The surface this antibody covers takes in part of a helix, neighbouring strands and several loops, some charged and some rich in glycine. It belongs to an adhesin from Desulfobacterales, and the sequence shown may be a single domain of that protein. All structures and binding outcomes here are computed, and none has been measured.

Target: MINVSKPAQEQVRMYFEGKEIAPIRIFLNSGGCGGPSLAMALDEKKDTDDVFTFDDIEYVIDKDLLEKAGPVDIDFEGTGFRLESGLKPTGGCTGCSGGTCGS

Starting antibody Fv: VH: EVQLVESGGGLVQPGGSLRLSCAASGFTFSYYDMNWVRQAPGKGLEWVSYINRAGNTKYYADSVKGRFTISRDNAKNSLYLQMNSLRAEDTAVYYCARYAEVFIGGLLINLFDYWGQGTLVTVSS VL: DIVMTQSPLSLPVTPGEPASISCRSSQSLLYGNGYSLLDWYLQKPGQSPQLLIYLTSFRASGVPDRFSGSGSGTDFTLKISRVEAEDVGVYYCMQNAELPTFGQGTRLEIK

A model of the two together, with the target as the first chain:
């Protein structure tokens, strides 16, 4: 299950303002501080996706990824999106917020 | 499978013109901003030009500004570079490159995730 | 323009050994949330460039975990924990904090 908060939906709408609307893919990326993390990018739908619609914008995610990630929550806080899931990093990474977040 | 195929390179005299094309397939072309990047023989990479996915925002490197024009036709899945007033220093392999926009770490970033094979432009007397 | 300076420019390596490539920018590449807009590309012999690392330390799809990136601000490093024959090529760092600029390239060769 994917949930997109009202603030996040508003920011996505603003991102698409004056532009062609396209599906948003949620995917897992490796590397970075704290291990694997979720990311978003524009992409076309695939037969292997689950599709979720909020404010007439489609969010797509590989079925196998969604099964492993559990519920995915997309929120917007301050100046950026925040993606939460069952794939939490171990121990957290304070360096990423403080400036020196490299591997 | 993502493919980008450049064409239109060749030999041209200084002051001449060429038009490069890049044919895109295996993805929805209109979802992506596009770039031209060049590489002079035996040298490194140099960014040349950018166009957004709608085709209405364009940027150029100072070295080509006023001489080169980037354009795209989303109905034909094609990117173009019109090169005028060519100089010897424009001799290079020209790549078209897909510019993916990614939200990660709370940030919006851009990255060259796929490149074509390149087309050689030689400007010589 | 932000100038990107790589070192070394030539890097001969014995297979199985580690390799390290430095990249320095003339201006800070800090973007937000502690991240720096620094990417790494690999151009294998006779091929076009391919994305290797983005946002300093994130590996592109299909990139083996023997590749790692680190650094912040103006100083960045690409490491290969155990060089393989397929890793031969020219490595470029690139900043994307403004219009893109590339380092001069580091040629990695098997000796």
């Amino acid at each position: 299950m994917i949930n997109v908060s009202k603030p996040a939906q508003e920011q996505v709408r603003m991102y698409f303002e004056g532009k062609e609307i396209a599906p948003i893919r949620i995917f897992l990326n490796s590397g970075g501080c704290g291990g694997p993390s979720l990311a978003m990018a524009l992409d076309e739908k695939k037969d292997t996706d689950d599709v979720f619609t909020f404010d007439d914008i489609e969010y797509v995610i590989d079925k196998d990824l969604l099964e492993k990630a559990g519920p995915v929550d997309i929120d917007f806080e301050g100046t950026g999106f925040r993606l939460e899931s069952g794939l939490k990093p171990t121990g957290g990474c304070t360096g990423c917020s403080g400036g020196t977040c490299g591997s | 499978e993502v493919q980008l195929v450049e064409s239109g390179g060749g030999l041209v005299q200084p002051g001449g013109s060429l038009r490069l094309s890049c044919a895109a397939s295996g993805f929805t072309f209109s979802y992506y901003d596009m770039n031209w990047v060049r590489q002079a023989p035996g040298k490194g990479l140099e960014w040349v030009s950018y166009i957004n996915r709608a085709g209405n925002t364009k940027y150029y490197a100072d070295s080509v500004k006023g001489r080169f024009t980037i354009s795209r036709d989303n109905a034909k899945n094609s990117l173009y570079l019109q090169m005028n007033s060519l100089r010897a220093e424009d001799t290079a392999v020209y790549y078209c490159a897909r510019y993916a926009e990614v939200f990660i770490g709370g940030l919006l970033i851009n990255l060259f995730d796929y490149w074509g094979q390149g087309t050689l432009v030689t400007v010589s007397s | 323009d932000i100038v990107m300076t790589q070192s070394p420019l030539s890097l001969p390596v014995t297979p199985g050994e580690p390799a390290s490539i430095s990249c320095r920018s003339s201006q800070s590449l800090l973007y937000g949330n502690g991240y720096s807009l620094l990417d790494w590309y690999l151009q294998k012999p006779g091929q076009s460039p391919q994305l290797l690392i983005y946002l300093t330390s994130f590996r592109a799809s299909g990139v083996p975990d023997r590749f790692s990136g680190s650094g912040s601000g103006t100083d960045f490093t690409l490491k290969i924990s155990r060089v393989e024959a397929e890793d031969v090529g020219v490595y470029y760092c690139m900043q994307n904090a403004e219009l893109p600029t590339f380092g001069q390239g580091t040629r990695l060769e098997i000796k």

Residues are numbered sequentially along each chain, without an antibody numbering scheme. Each mutant makes one edit to the running best, which begins as the starting antibody.

## Light-chain Ser57

Does lysine in place of light-chain Ser57 disrupt association with the target?

Result: Yes, predicted association is disrupted. Ser57, in CDR-L2, forms a backbone-to-backbone hydrogen bond with the target's Gly32. Lysine rests against that glycine but loses the bond. Its long, charged side chain may keep the backbones from lining up. Serine stays.

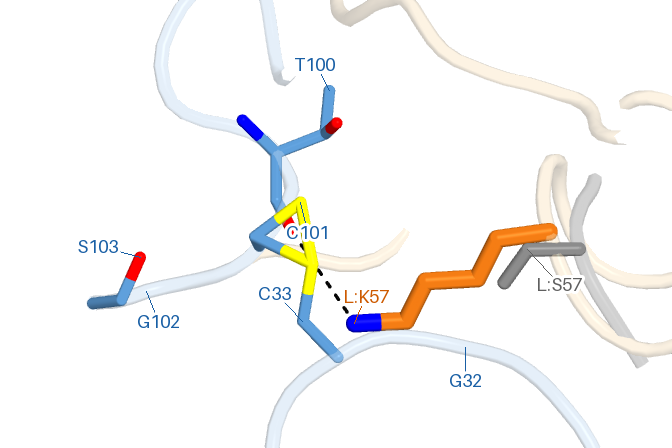
Lysine in place of light-chain Ser57 near the target's Gly32 and Cys33, with the old side chain gray, the new one orange and target residues blue. The close-ups each come from a single predicted structure, whose polar contacts are dashed; some don't hold up in repeat predictions, and the text doesn't count them.

## Heavy-chain Phe27

Would tyrosine in place of heavy-chain Phe27 help or hurt the interaction?

Result: Neither, really, according to the prediction. This CDR-H1 residue only grazes the target's Glu44 with either ring, and the added hydroxyl finds no partner on the target. Phenylalanine stays.

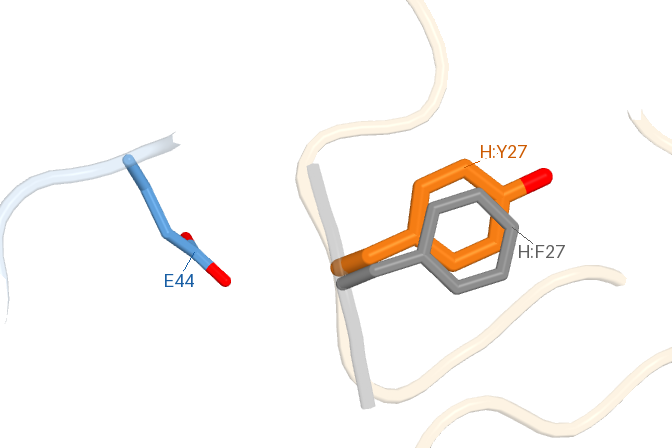
Tyrosine in place of heavy-chain Phe27, shown with the target's Glu44.

## Heavy-chain Ala100

What does glutamine in place of heavy-chain Ala100 do to predicted binding?

Result: Improvement. Alanine at this CDR-H3 position has no steady contact with the target, while glutamine reaches far enough to brush the target's strand residues Ala41 and Leu42. It may be filling spare room, though such light contact explains the gain only partly. This mutant becomes the running best.

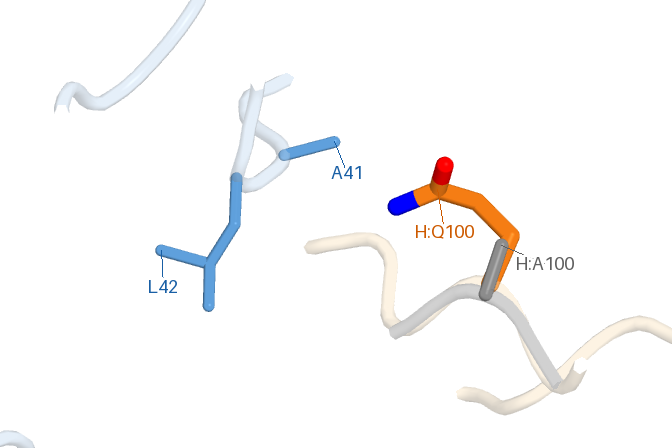
Glutamine in place of heavy-chain Ala100, shown with the target's Ala41 and Leu42.

## Light-chain Tyr54

Does asparagine in place of light-chain Tyr54 make a better or a worse binder?

Result: A worse binder, the model predicts. Tyr54 is a framework residue, yet it hydrogen-bonds to the target's Asn29. Asparagine can make hydrogen bonds too, but here it loses steady contact altogether, probably because it is too short to span the gap. Tyrosine stays.

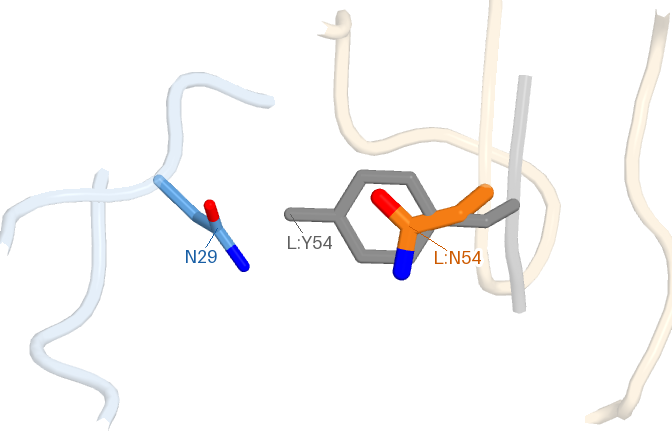
Asparagine in place of light-chain Tyr54, shown with the target's Asn29.

## Heavy-chain Ala54

Would valine in place of heavy-chain Ala54 hurt the binder's grip?

Result: No, binding is expected to hold steady. Alanine, in CDR-H2, makes no lasting target contact, and the larger valine just skims the target's Gly18 and Lys19. Next door, heavy-chain Arg53 stops packing against the target's Leu42. The changes may cancel or simply be too small to matter. Alanine stays.

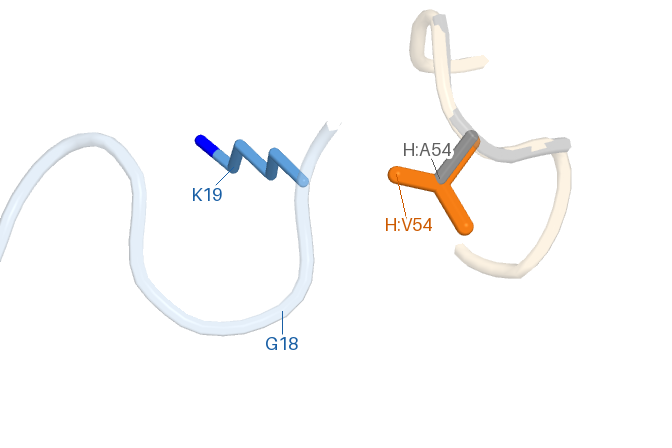
Valine in place of heavy-chain Ala54, shown with the target's Gly18 and Lys19.

## Heavy-chain Arg53

Could glutamine in place of heavy-chain Arg53 give a tighter hold?

Result: Yes, a tighter hold is predicted. Arginine, in CDR-H2, lies against the target's Lys19 and Leu42 and hydrogen-bonds to the backbone of its Glu20. Glutamine keeps only the Lys19 contact, and heavy-chain Tyr31 also loses touch with the target's Asp43.

The gains come in CDR-H3. Heavy-chain Gln100 now hydrogen-bonds to the target's Leu42 backbone, and heavy-chain Glu101 forms a salt bridge with Lys19. Plausibly, removing a positive charge beside that lysine eases repulsion and frees it to pair with the glutamate. Gln53 joins Gln100 in the running best.

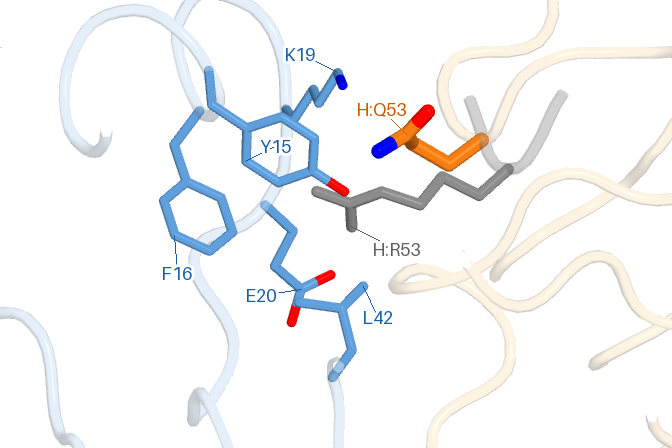
Glutamine in place of heavy-chain Arg53, shown with target residues including Lys19, Glu20 and Leu42.

## Heavy-chain Ala54, beside Gln53

With glutamine now next door, does valine in place of heavy-chain Ala54 disrupt association?

Result: No, predicted association is essentially unaffected. Alanine now brushes the target's Gly18, and valine extends that faint contact to Lys19. With either neighbour, this position seems too peripheral for a little extra bulk to count. Alanine stays.

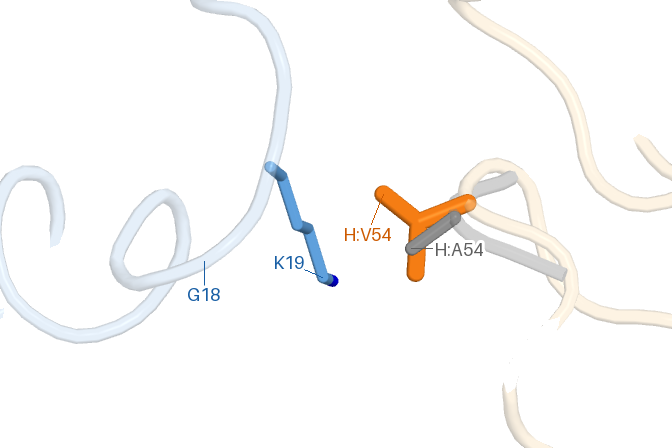
Valine in place of heavy-chain Ala54 in the Gln53 background, shown with the target's Gly18 and Lys19.

## Heavy-chain Gly106

Would methionine in place of heavy-chain Gly106 help or hurt?

Result: It is predicted to hurt. This CDR-H3 glycine lightly touches the target's Thr79, Gly80 and Phe81. Methionine packs against Thr79 alone, while heavy-chain Gly105 gains a backbone-to-backbone hydrogen bond with Phe81. Those contacts do not explain the decline. One possibility is that the loop favors a shape that glycine adopts more easily. Glycine stays.

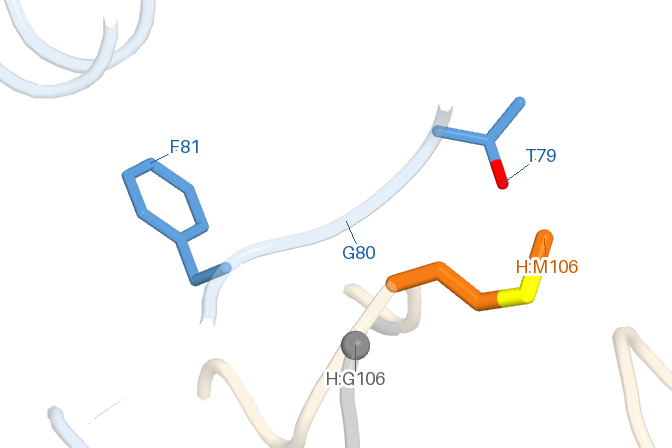
Methionine in place of heavy-chain Gly106, shown with the target's Thr79, Gly80 and Phe81.

## Heavy-chain Tyr31

What verdict describes the predicted effect on binding of tryptophan in place of heavy-chain Tyr31?

Result: Improvement. Tyrosine, in CDR-H1, lies against the target's loop residues Glu20, Ala22 and Pro23. Tryptophan keeps those contacts, reaches the target's Glu44 and adds a hydrogen bond to Glu20. The indole likely suits this patch because it offers both a broad face for alanine and proline and an NH donor for a hydrogen bond. Trp31 joins Gln53 and Gln100 in the running best.

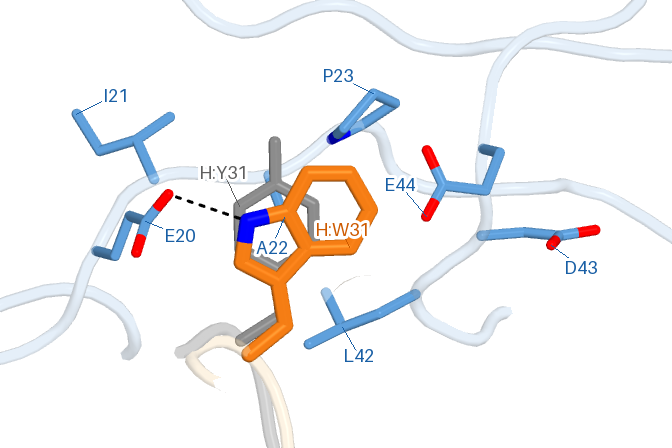
Tryptophan in place of heavy-chain Tyr31, shown with target residues including Glu20, Ala22, Pro23 and Glu44.

## Light-chain Asn33

Is the binder better or worse with tyrosine in place of light-chain Asn33?

Result: Neither; its predicted binding stays comparable. Asparagine, in CDR-L1, has no steady target contact, whereas tyrosine reaches the target's Thr79 and hydrogen-bonds to it. A bond at the edge of the site may be worth little more than the bonds to water it replaces. Asparagine stays.

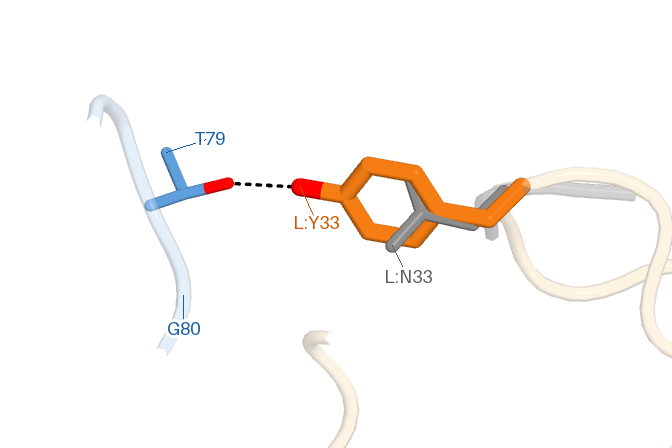
Tyrosine in place of light-chain Asn33, shown with the target's Thr79 and Gly80.

## Light-chain Arg59

Would glutamine in place of light-chain Arg59 weaken the grip?

Result: No, modelled binding holds steady. This CDR-L2 residue hydrogen-bonds to the target's Ser30, backbone to backbone. Glutamine preserves the bond and adds packing against Ser30, although heavy-chain Gln100 loses its bond to the target's Leu42 backbone. The positive charge appears dispensable here. With no clear gain, arginine stays.

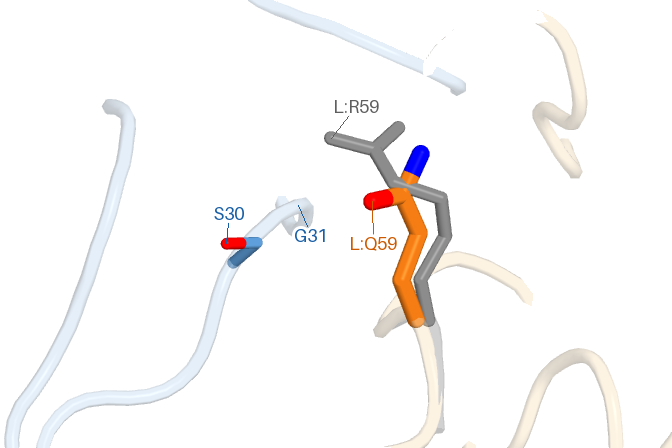
Glutamine in place of light-chain Arg59, shown with the target's Ser30 and Gly31.

## Heavy-chain Val102

Could proline in place of heavy-chain Val102 tighten the hold?

Result: No, the predicted hold is far looser. Both residues pack against the target's Phe27, but with proline, neighbouring heavy-chain Glu101 no longer packs against the target's Tyr15. That seems a small change for so large a drop. Proline restricts the backbone and lacks an amide hydrogen, so it may strain CDR-H3 where the loop meets the target's strands. Valine stays.

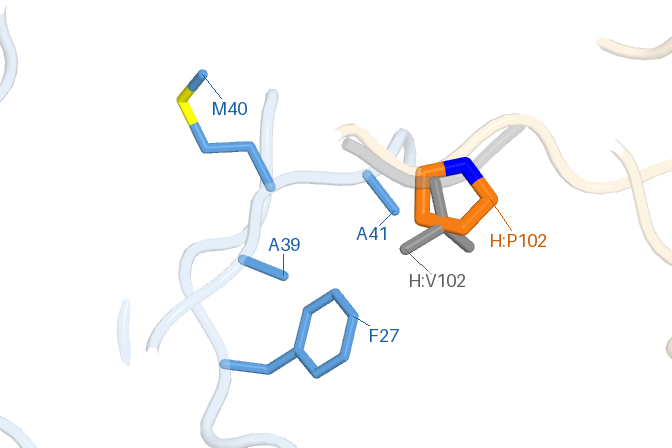
Proline in place of heavy-chain Val102, shown with the target's Phe27, Ala39, Met40 and Ala41.

## Heavy-chain Ile104

Does valine in place of heavy-chain Ile104 disrupt association?

Result: No, association is about the same in the prediction. Isoleucine, in CDR-H3, rests on the target's Asn29 and Ala39. Valine, one carbon smaller, keeps only Ala39. A branched, nonpolar side chain over that alanine seems to be enough. Isoleucine stays.

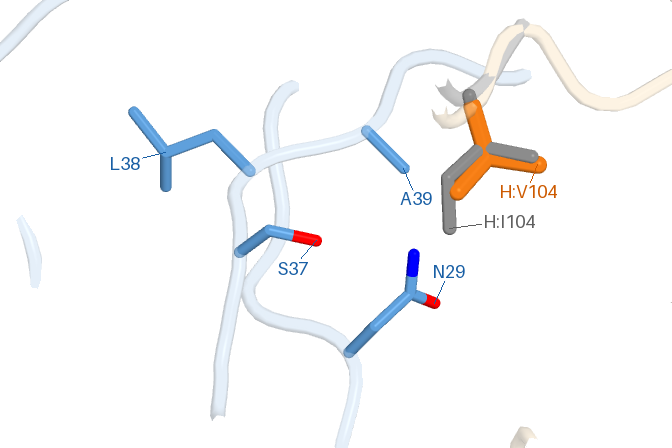
Valine in place of heavy-chain Ile104, shown with target residues including Asn29 and Ala39.

## Heavy-chain Glu101, with tyrosine

Would tyrosine in place of heavy-chain Glu101 help or hurt the interaction?

Result: Hurt, and badly, the model predicts. Glutamate packs against the target's helical Tyr15, hydrogen-bonds to it and forms the salt bridge with Lys19. Tyrosine gives up all of this for glancing contact with the target's Tyr15, Met40, Ala41 and Leu42. The ring lacks the charge and is probably too bulky to settle into the same spot. Glutamate stays.

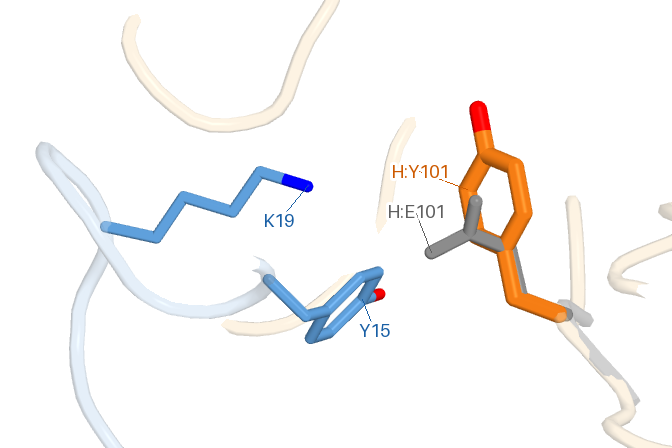
Tyrosine in place of heavy-chain Glu101, shown with the target's Tyr15 and Lys19.

## Heavy-chain Glu101, with serine

What is the predicted consequence for binding of serine in place of heavy-chain Glu101?

Result: Decline. Serine keeps both the packing and the hydrogen bond with the target's Tyr15 but loses the salt bridge to Lys19. The drop is smaller than with tyrosine, which suggests that the charge pair and the Tyr15 contacts each contribute. Glutamate stays.

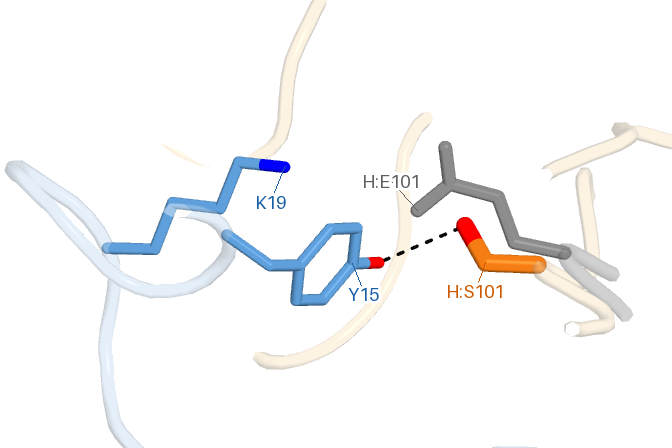
Serine in place of heavy-chain Glu101, shown with the target's Tyr15 and Lys19.

## The overall best

The best design carries three heavy-chain edits: tryptophan in place of Tyr31, glutamine in place of Arg53 and glutamine in place of Ala100. Its predicted binding is far better than the starting antibody's, and its interface is modelled with confidence.

Final antibody Fv: VH: EVQLVESGGGLVQPGGSLRLSCAASGFTFSWYDMNWVRQAPGKGLEWVSYINQAGNTKYYADSVKGRFTISRDNAKNSLYLQMNSLRAEDTAVYYCARYQEVFIGGLLINLFDYWGQGTLVTVSS VL: DIVMTQSPLSLPVTPGEPASISCRSSQSLLYGNGYSLLDWYLQKPGQSPQLLIYLTSFRASGVPDRFSGSGSGTDFTLKISRVEAEDVGVYYCMQNAELPTFGQGTRLEIK

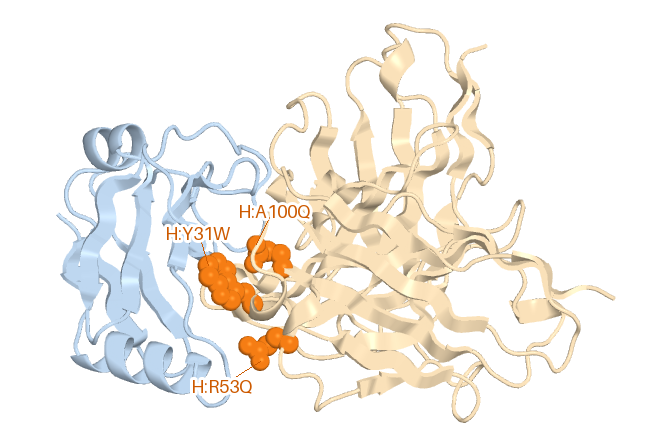
The whole final complex, with the target pale blue, the binder pale orange and the side chains that differ from the start as orange spheres.

## What this target wants

Around the target's Tyr15 and Lys19, the predictions favor glutamate at heavy-chain 101 to engage both, with neutral glutamine rather than arginine at heavy-chain 53. Over the target's Glu20, Ala22, Pro23 and Glu44, they favor tryptophan at heavy-chain 31, a broad ring that can also donate a hydrogen bond.

Along the strands, they favor glutamine at heavy-chain 100, reaching the target's Ala41 and Leu42 backbone, and branched nonpolar residues at heavy-chain 102 and 104, against the target's Phe27 and Ala39. Heavy-chain Phe103 bonds to the target's Met40 backbone and packs against Met40 and Phe81. It is untested, as are the hydrogen bonds from heavy-chain Thr28, Ser30 and Tyr32.

At the target's Asn29 to Gly32, the predictions favor the reach of light-chain Tyr54 and the small light-chain Ser57, with backbone hydrogen bonds intact. Light-chain 59 accepts either arginine or glutamine.

They disfavor proline at heavy-chain 102 and tyrosine at heavy-chain 101 most strongly, followed by serine at heavy-chain 101, methionine at heavy-chain 106, asparagine at light-chain 54 and lysine at light-chain 57. The edits tried at the rim, at heavy-chain 27 and 54 and light-chain 33, leave predicted binding about where it is, even when they add a contact.